The starting design is a nanobody that lies against a largely helical face of its target, a lytic transglycosylase domain-containing protein from Acidithiobacillaceae.

Target: MIPLPVCETAAAIYYHEPVIILRAIAKVEGGWRGARVQDANGTADHGLMQINSVWRPVLHREGWRMHSVQWHDCASTFVGAWILRQELNQAHNFWLGVAWYQSRNPVYGVPFAHKVYRAAQEITDGSKR

Starting nanobody: QVQLQESGGGLVQPGGSLTLSCAASGYTFSDYIMGWFRQAPGKENEGVAAISSDGSRTTYADSVKGRFTISRDNAKDTVYLRMNSLKPEDTAIYYCASLRYRHGRGEITYYWGQGTQVTVSS

This is the structural model for those sequences.
């Protein structure tokens, strides 16, 4: 089993993302290995990074099985980082891209981005002790 | 067969310096992200530093920024960690690790070494 810090660091380097943001997203999502959390709209969120089932067809084209994303933290981390990179590239604004990781609807995405910002601050403040 | 061999650990006084090396063999080193990770007694594994396959991007744990420098030499299949201003909190077993992700194939390949002990005594 690959240690989570190795996965986070590698995904951050590979996708040109701040490692602290990947850690913050995981914290805000509240996912865990094996998680499958039903959403109100009939979809479900999977694994550590809470990858929504809407991504299943796209992930299959990219060589990923949702089972791996659900049960393997490294797969969840790389897929989450890849999704974030897609949103960052389209949003042309970092925090809008983070919001879009959750939702293009600002009712849901903007509060998410605020939570990620706060979580990143908490992680950073804790590591400086 | 794949091998990662760390070296350069030892006992050092606070404020001192060490340089760790990790020699790789048995695979195409230049395709892999390299990193240094550490584990202190009773603590979880912590990412210390990592460097992209071509050396163009690095990242550091906040606790080591400004004191540690990661580098790599793809001609020698070796990654380095220069550690300055060492503190007792840096005492740990340091591991080098190698990871390649093949986008479009869902493949993650990972190797890690046996570790080298760094002890910073007060």
């Amino acid at each position: 089993m690959i240690p989570l810090p190795v996965c986070e660091t590698a995904a951050a380097i590979y996708y040109h993302e701040p490692v602290i943001i990947l850690r913050a997203i995981a914290k805000v999502e509240g996912g865990w290995r094996g998680a499958r959390v039903q959403d109100a709209n009939g979809t479900a969120d999977h694994g550590l990074m809470q990858i929504n089932s809407v991504w299943r067809p796209v992930l299959h084209r990219e060589g990923w099985r949702m089972h791996s994303v659900q049960w393997h933290d490294c797969a969840s981390t790389f897929v989450g980082a890849w999704i974030l990179r897609q949103e960052l590239n389209q949003a042309h604004n970092f925090w809008l891209g983070v919001a879009w990781y959750q939702s293009r609807n600002p009712v849901y995405g903007v509060p998410f981005a605020h939570k990620v910002y706060r979580a990143a601050q908490e992680i950073t403040d804790g590591s400086k002790r | 067969q794949v091998q990662l061999q760390e070296s350069g650990g030892g006992l050092v006084q606070p404020g001192g310096s060490l340089t760790l090396s990790c020699a790789a063999s048995g695979y195409t080193f230049s395709d892999y992200i390299m990193g240094w990770f550490r584990q202190a007694p009773g603590k979880e594994n912590e990412g210390v530093a990592a460097i992209s396959s071509d050396g163009s991007r690095t990242t550091y744990a906040d606790s080591v920024k400004g004191r540690f420098t990661i580098s790599r030499d793809n001609a020698k299949d070796t990654v380095y960690l220069r550690m300055n201003s060492l503190k007792p909190e840096d005492t740990a077993i340091y591991y080098c690790a190698s990871l390649r992700y093949r986008h479009g194939r869902g493949e993650i390949t990972y190797y890690w070494g046996q570790g080298t002990q760094v002890t910073v005594s007060s």

Numbering runs sequentially along each chain, not by an antibody scheme. The nanobody's CDR1, CDR2 and framework rest on the target helix carrying V6, T9, A10 and I13, while CDR3 covers target Y14, W64 and F78. All structures and outcomes here are computational estimates, and nothing has been measured. Each round mutates the template, meaning the best nanobody so far, and is compared with it.

## Round 1

In CDR3, L99 packs against target A10 and F78, and Y110 against target I2, P3 and V6. Y101 contacts target Y14 and F78 and hydrogen-bonds to target Y15 and W64. What does L99Y/Y101F/Y110H do?

Prediction: Affinity falls sharply, and no reliable pose emerges. Lost hydrogen bonding or crowding at 99 could be responsible.

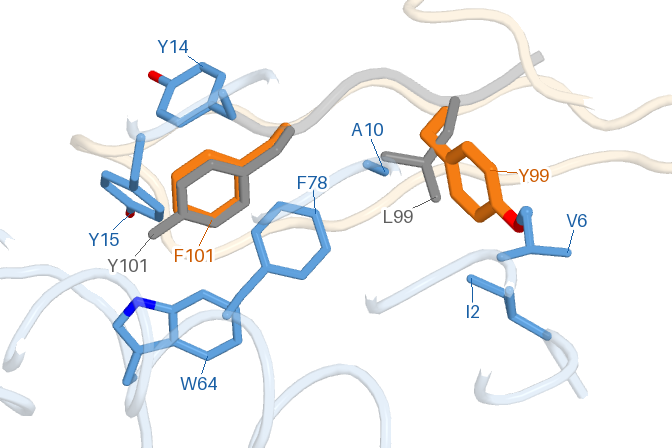
Y101F and L99Y near target A10, Y14, W64 and F78, with old side chains gray, new ones orange and target residues blue. In every panel, a dashed line is a polar contact in that particular model; the text follows the consensus of the predictions, so the two can differ.

## Round 2

R57 lies against target I13 and H16, while L99 and I108 share target F78. How does R57I/L99N/I108W fare?

Prediction: The model finds it far less likely to bind and cannot place it confidently. Polar asparagine and bulky tryptophan may both fit this hydrophobic patch poorly.

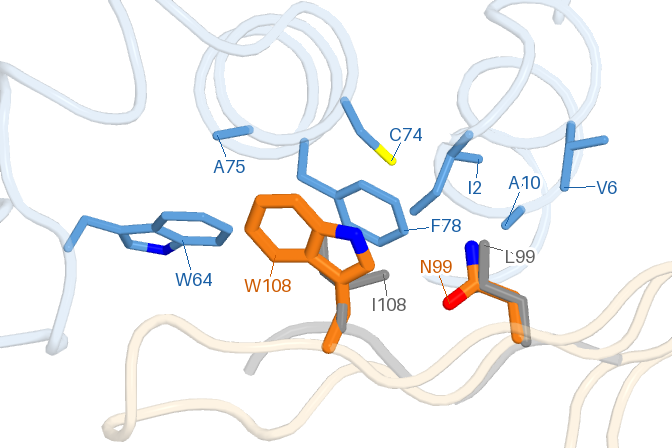
I108W and L99N near target A10, W64, C74 and F78.

## Round 3

T59 in CDR2 touches target I13, and Y110 covers target I2, P3 and V6. What follows from T59N/Y110F?

Prediction: The pair is predicted to be beneficial and becomes the template. N59 hydrogen-bonds to the backbone of target T9 and packs against target T9, I13 and V19. F110 keeps the same nonpolar partners without a hydroxyl. Either change could explain the gain.

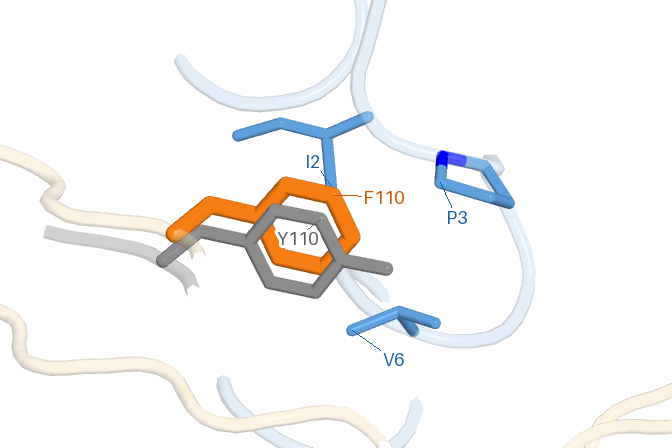
Y110F beside target I2, P3 and V6.

## Round 4

R100 has no consistent contact, whereas Y101 sits among target Y14, Y15, W64 and F78. Where does R100Y/Y101V lead?

Prediction: Predicted affinity is much lower, with no dependable pose. Valine may be too short to reach across these aromatic rings.

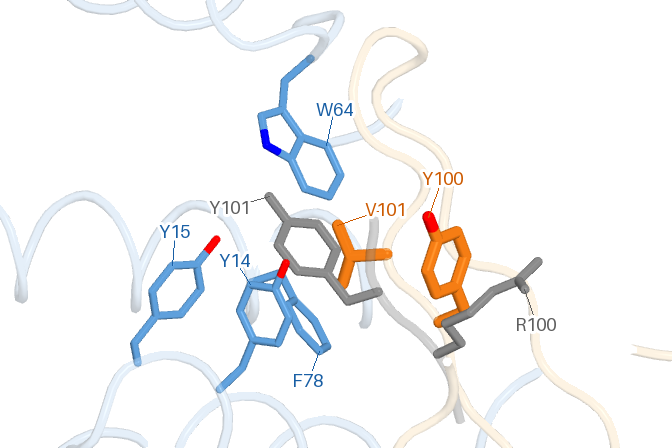
Y101V and R100Y near target Y14, Y15, W64 and F78.

## Round 5

I33 in CDR1 packs on target A10 and I13, L99 on target A10 and F78, and H103 hydrogen-bonds to target E62. What about I33E/L99V/H103M?

Prediction: The set is predicted to be strongly deleterious, leaving the pose uncertain. Burying a charge at 33 against nonpolar side chains is one plausible cost.

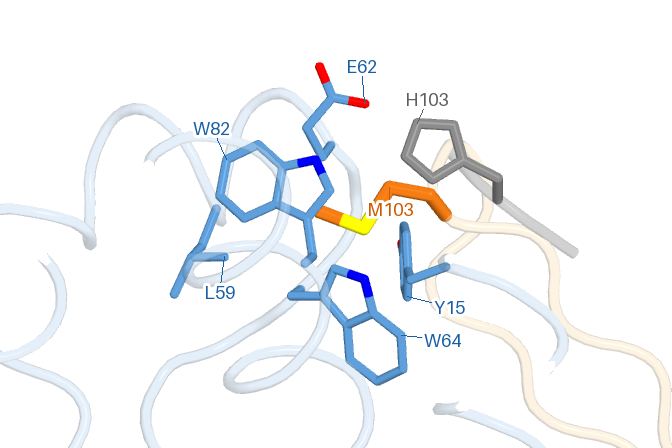
H103M near target Y15, E62, W64 and W82.

## Round 6

D31 and E107 make no lasting contact, and R105 only grazes target E62 and G63. Does D31N/R105Q/E107K matter?

Prediction: It is predicted to be neutral, so the template stays. Q105 still skims the same residues and the other two remain unengaged, which probably explains the indifference.

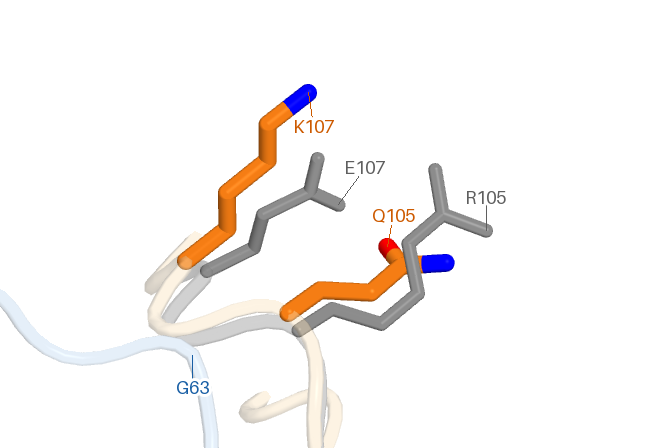
R105Q and E107K with target G63.

## Round 7

L99 meets target A10 and F78, and I108 meets target W64, C74 and F78. What happens with L99F/I108M?

Prediction: Predicted affinity drops steeply, and the model settles on no pose. Both replacements are hydrophobic, so shape probably matters here too.

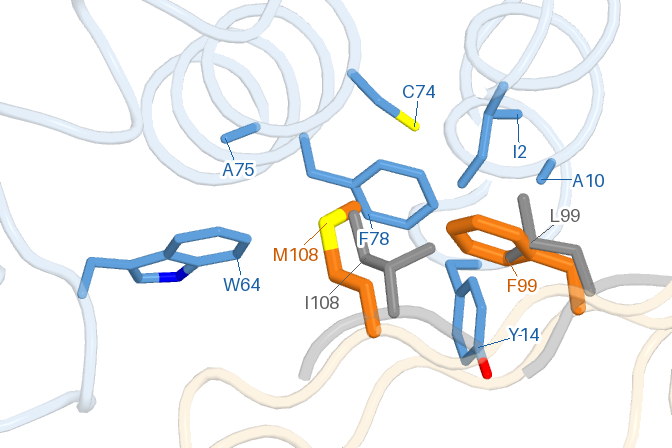
L99F and I108M near target A10, W64, C74 and F78.

## Round 8

A50 brushes target T9 and I13, N59 bonds to the target's T9 backbone, and Y101 occupies its aromatic patch. How does A50L/N59Y/Y101H compare?

Prediction: Binding is much less likely, by the model, and no trustworthy pose results. Larger CDR2 side chains may crowd the helix, and histidine may be too polar at 101.

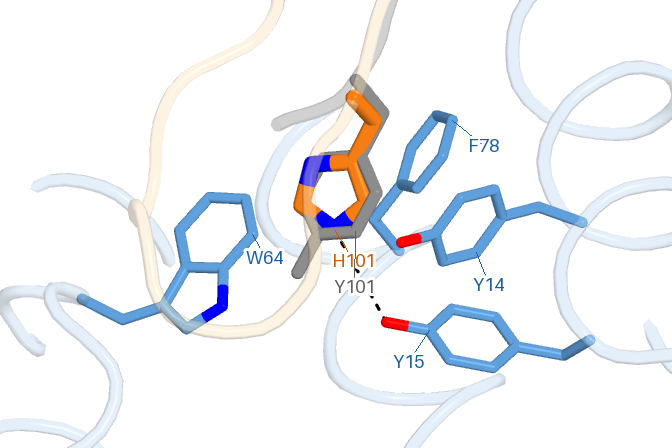
Y101H among target Y14, Y15, W64 and F78.

## Round 9

I33 rests on target A10 and I13, Y101 hydrogen-bonds to target Y15 and W64, and R105 skims target E62 and G63. What comes of I33V/Y101L/R105Q?

Prediction: Predicted affinity rises, and all three mutations enter the template. V33 adds contact with target Y14. L101 gives up tyrosine's hydrogen bonds but packs against target Y14, W64 and F78, and forms a backbone hydrogen bond to Y14. A50 now packs on target T9, and G104 pairs backbone to backbone with target E62.

Smaller side chains may let the nanobody seat more closely. R105Q probably contributes little, since it was part of a neutral set in round 6.

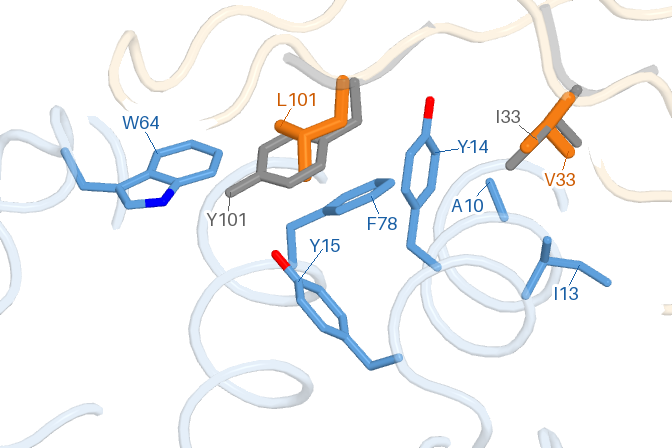
Y101L and I33V near target A10, I13, Y14, W64 and F78.

## Round 10

V33 touches target A10, I13 and Y14. R57 now hydrogen-bonds to target H16 and the I13 backbone, and G104 to target E62. What is the effect of V33Y/R57K/G104Y?

Prediction: Modelled affinity is far lower, and the pose is unresolved. Tyrosines may overfill these small positions, and lysine may not reproduce arginine's bonds.

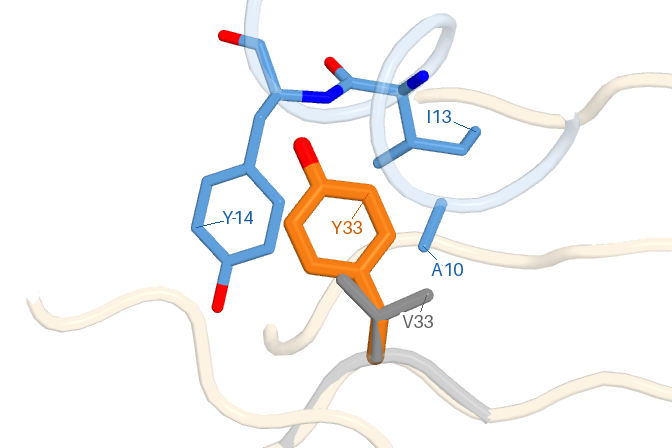
V33Y, laid onto the earlier design's pose, beside target A10, I13 and Y14.

## Round 11

N59 bonds to target T9, R100 just reaches target Y14, and L101 packs on target Y14, W64 and F78. N59T/R100P/L101Y restores two starting residues and adds a proline. With what result?

Prediction: It is predicted to be highly deleterious, with no credible pose. Both restored residues allowed a pose before, so proline may be distorting CDR3.

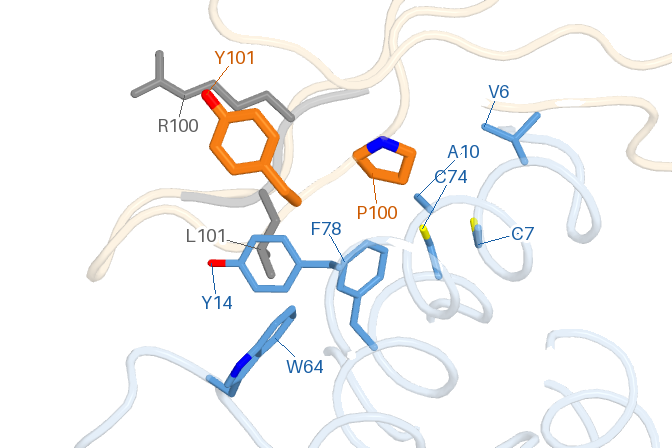
L101Y and R100P near target A10, Y14, W64 and F78.

## Round 12

N59 bonds to target T9, L99 spans target A10 and F78, and H103 now leans on target Y15. How does N59K/L99V/H103M do?

Prediction: Predicted affinity falls, though a pose survives. K59 trades the target's T9 backbone for that of E17, V99 loses target F78, and M103 scarcely meets target Y15. These losses seem to outweigh a new contact between W112 and target P3.

Round 5 shared two of these mutations and had no clear pose, which casts suspicion on I33E, although the templates differ.

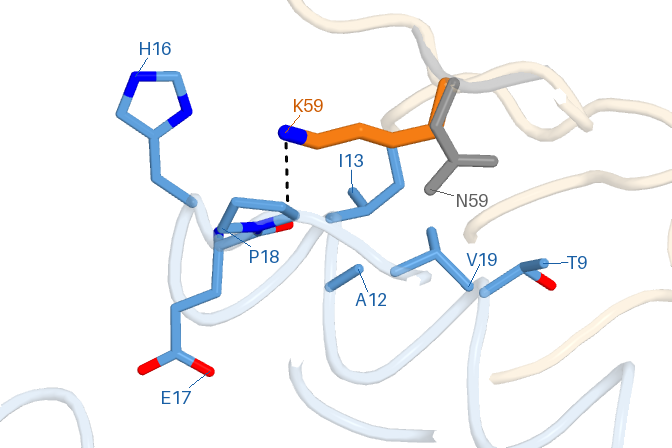
N59K near target T9, A12, I13, E17 and V19.

## Round 13

I51 grazes target I13, A97 packs on target V6, and L101 lies against target Y14, W64 and F78. What does I51A/A97R/L101E bring?

Prediction: The model rates binding far less likely and offers no firm pose. Two charges introduced at hydrophobic contacts are the probable cause.

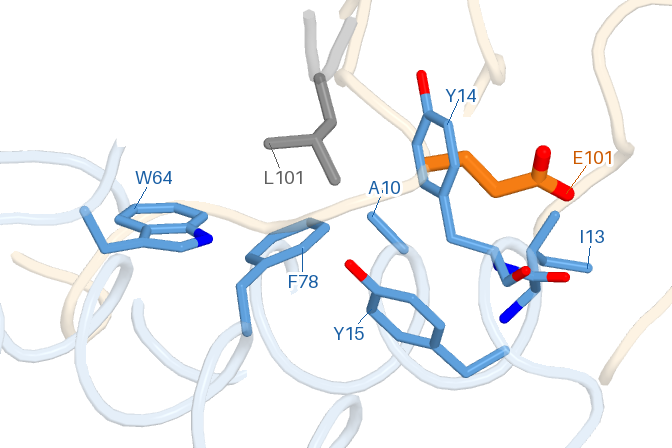
L101E, laid onto the earlier design's pose, near target Y14, W64 and F78.

## Round 14

S53 in CDR2 and R102 and E107 in CDR3 have no persistent target contacts. What does S53T/R102L/E107K do?

Prediction: Predicted affinity is higher, and this becomes the template. None of the new side chains engages the target. I108 gains target I2, while G104 loses its bond to target E62. The contacts do not clearly explain the improvement.

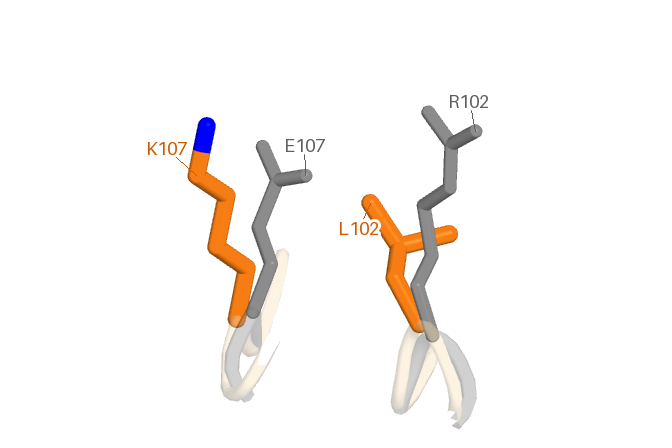
E107K and R102L, with no target residue close enough to draw.

## Round 15

S52 brushes target I13, N59 bonds to target T9, and F110 covers target I2, P3 and V6. How does S52H/N59R/F110N turn out?

Prediction: Computed affinity falls a long way. H52 packs on target I13, and R59, like lysine before it, swaps target T9 for the E17 backbone. N110 keeps only target I2, and target P3 loses F37 while gaining W112. Thinner hydrophobic cover on the target's N-terminus probably contributes.

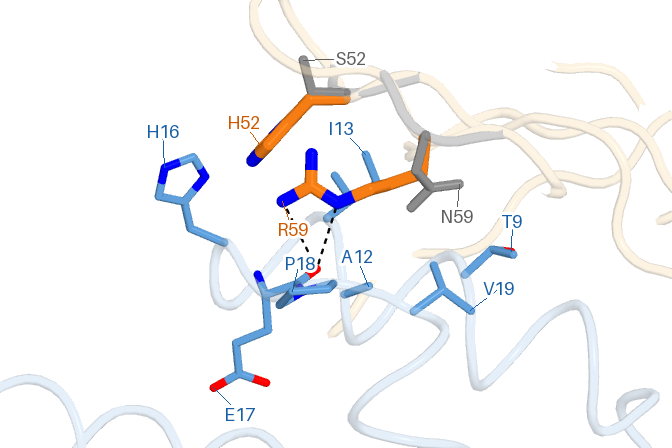
N59R and S52H near target T9, I13, E17 and V19.

## Round 16

N59 and L101 hold their contacts with target T9 and Y14 respectively, while G106 lightly touches target E62, G63 and W64. What about N59D/L101H/G106N?

Prediction: The trio is predicted to be severely deleterious, and no pose is convincing. Aspartate cannot donate asparagine's side-chain hydrogen bond, and histidine again brings polarity to the aromatic patch.

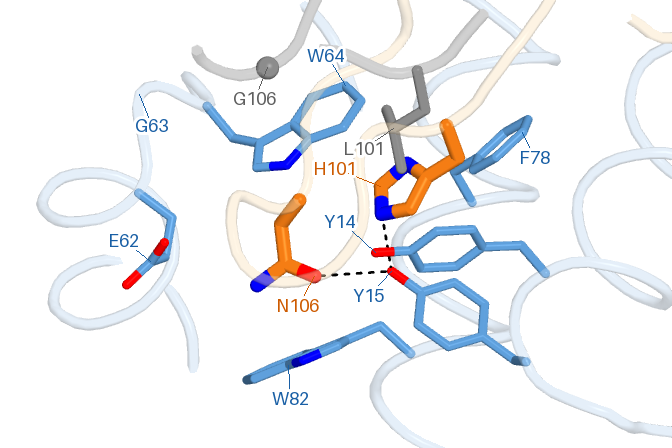
L101H and G106N near target Y14, E62, W64 and F78.

## What the target favors

The best design comes from round 14 and carries I33V/S53T/T59N/Y101L/R102L/R105Q/E107K/Y110F. Its modelled interface is confident, and its predicted affinity is far higher than the start's.

Final nanobody: QVQLQESGGGLVQPGGSLTLSCAASGYTFSDYVMGWFRQAPGKENEGVAAISTDGSRTNYADSVKGRFTISRDNAKDTVYLRMNSLKPEDTAIYYCASLRLLHGQGKITFYWGQGTQVTVSS

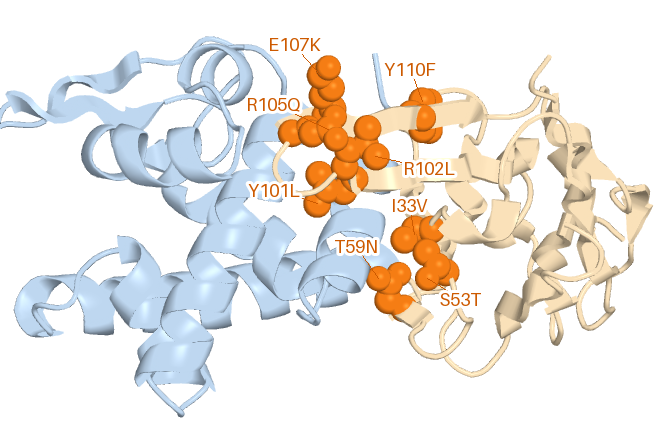
The final complex, with the target pale blue, the nanobody pale orange and side chains that differ from the start as orange spheres.

The predictions favor well-fitted hydrophobic side chains at the center: V33 against target A10, I13 and Y14, and L99, L101 and I108 around target F78. Small A50 and A97 sit against the target helix, while aromatic F37 and F110 cover target P3 and V6. Polar groups suit the edge, where N59 bonds to the target's T9 backbone, R57 to target I13 and H16, and framework D62 to target T124.

The predictions disfavor charged or strongly polar residues at nanobody positions 33, 97, 99, 101 and 110, added bulk at 33, 50, 99 and 108, and replacing N59. Because every round combines mutations, these preferences are inferences, and no single mutation has been tested alone.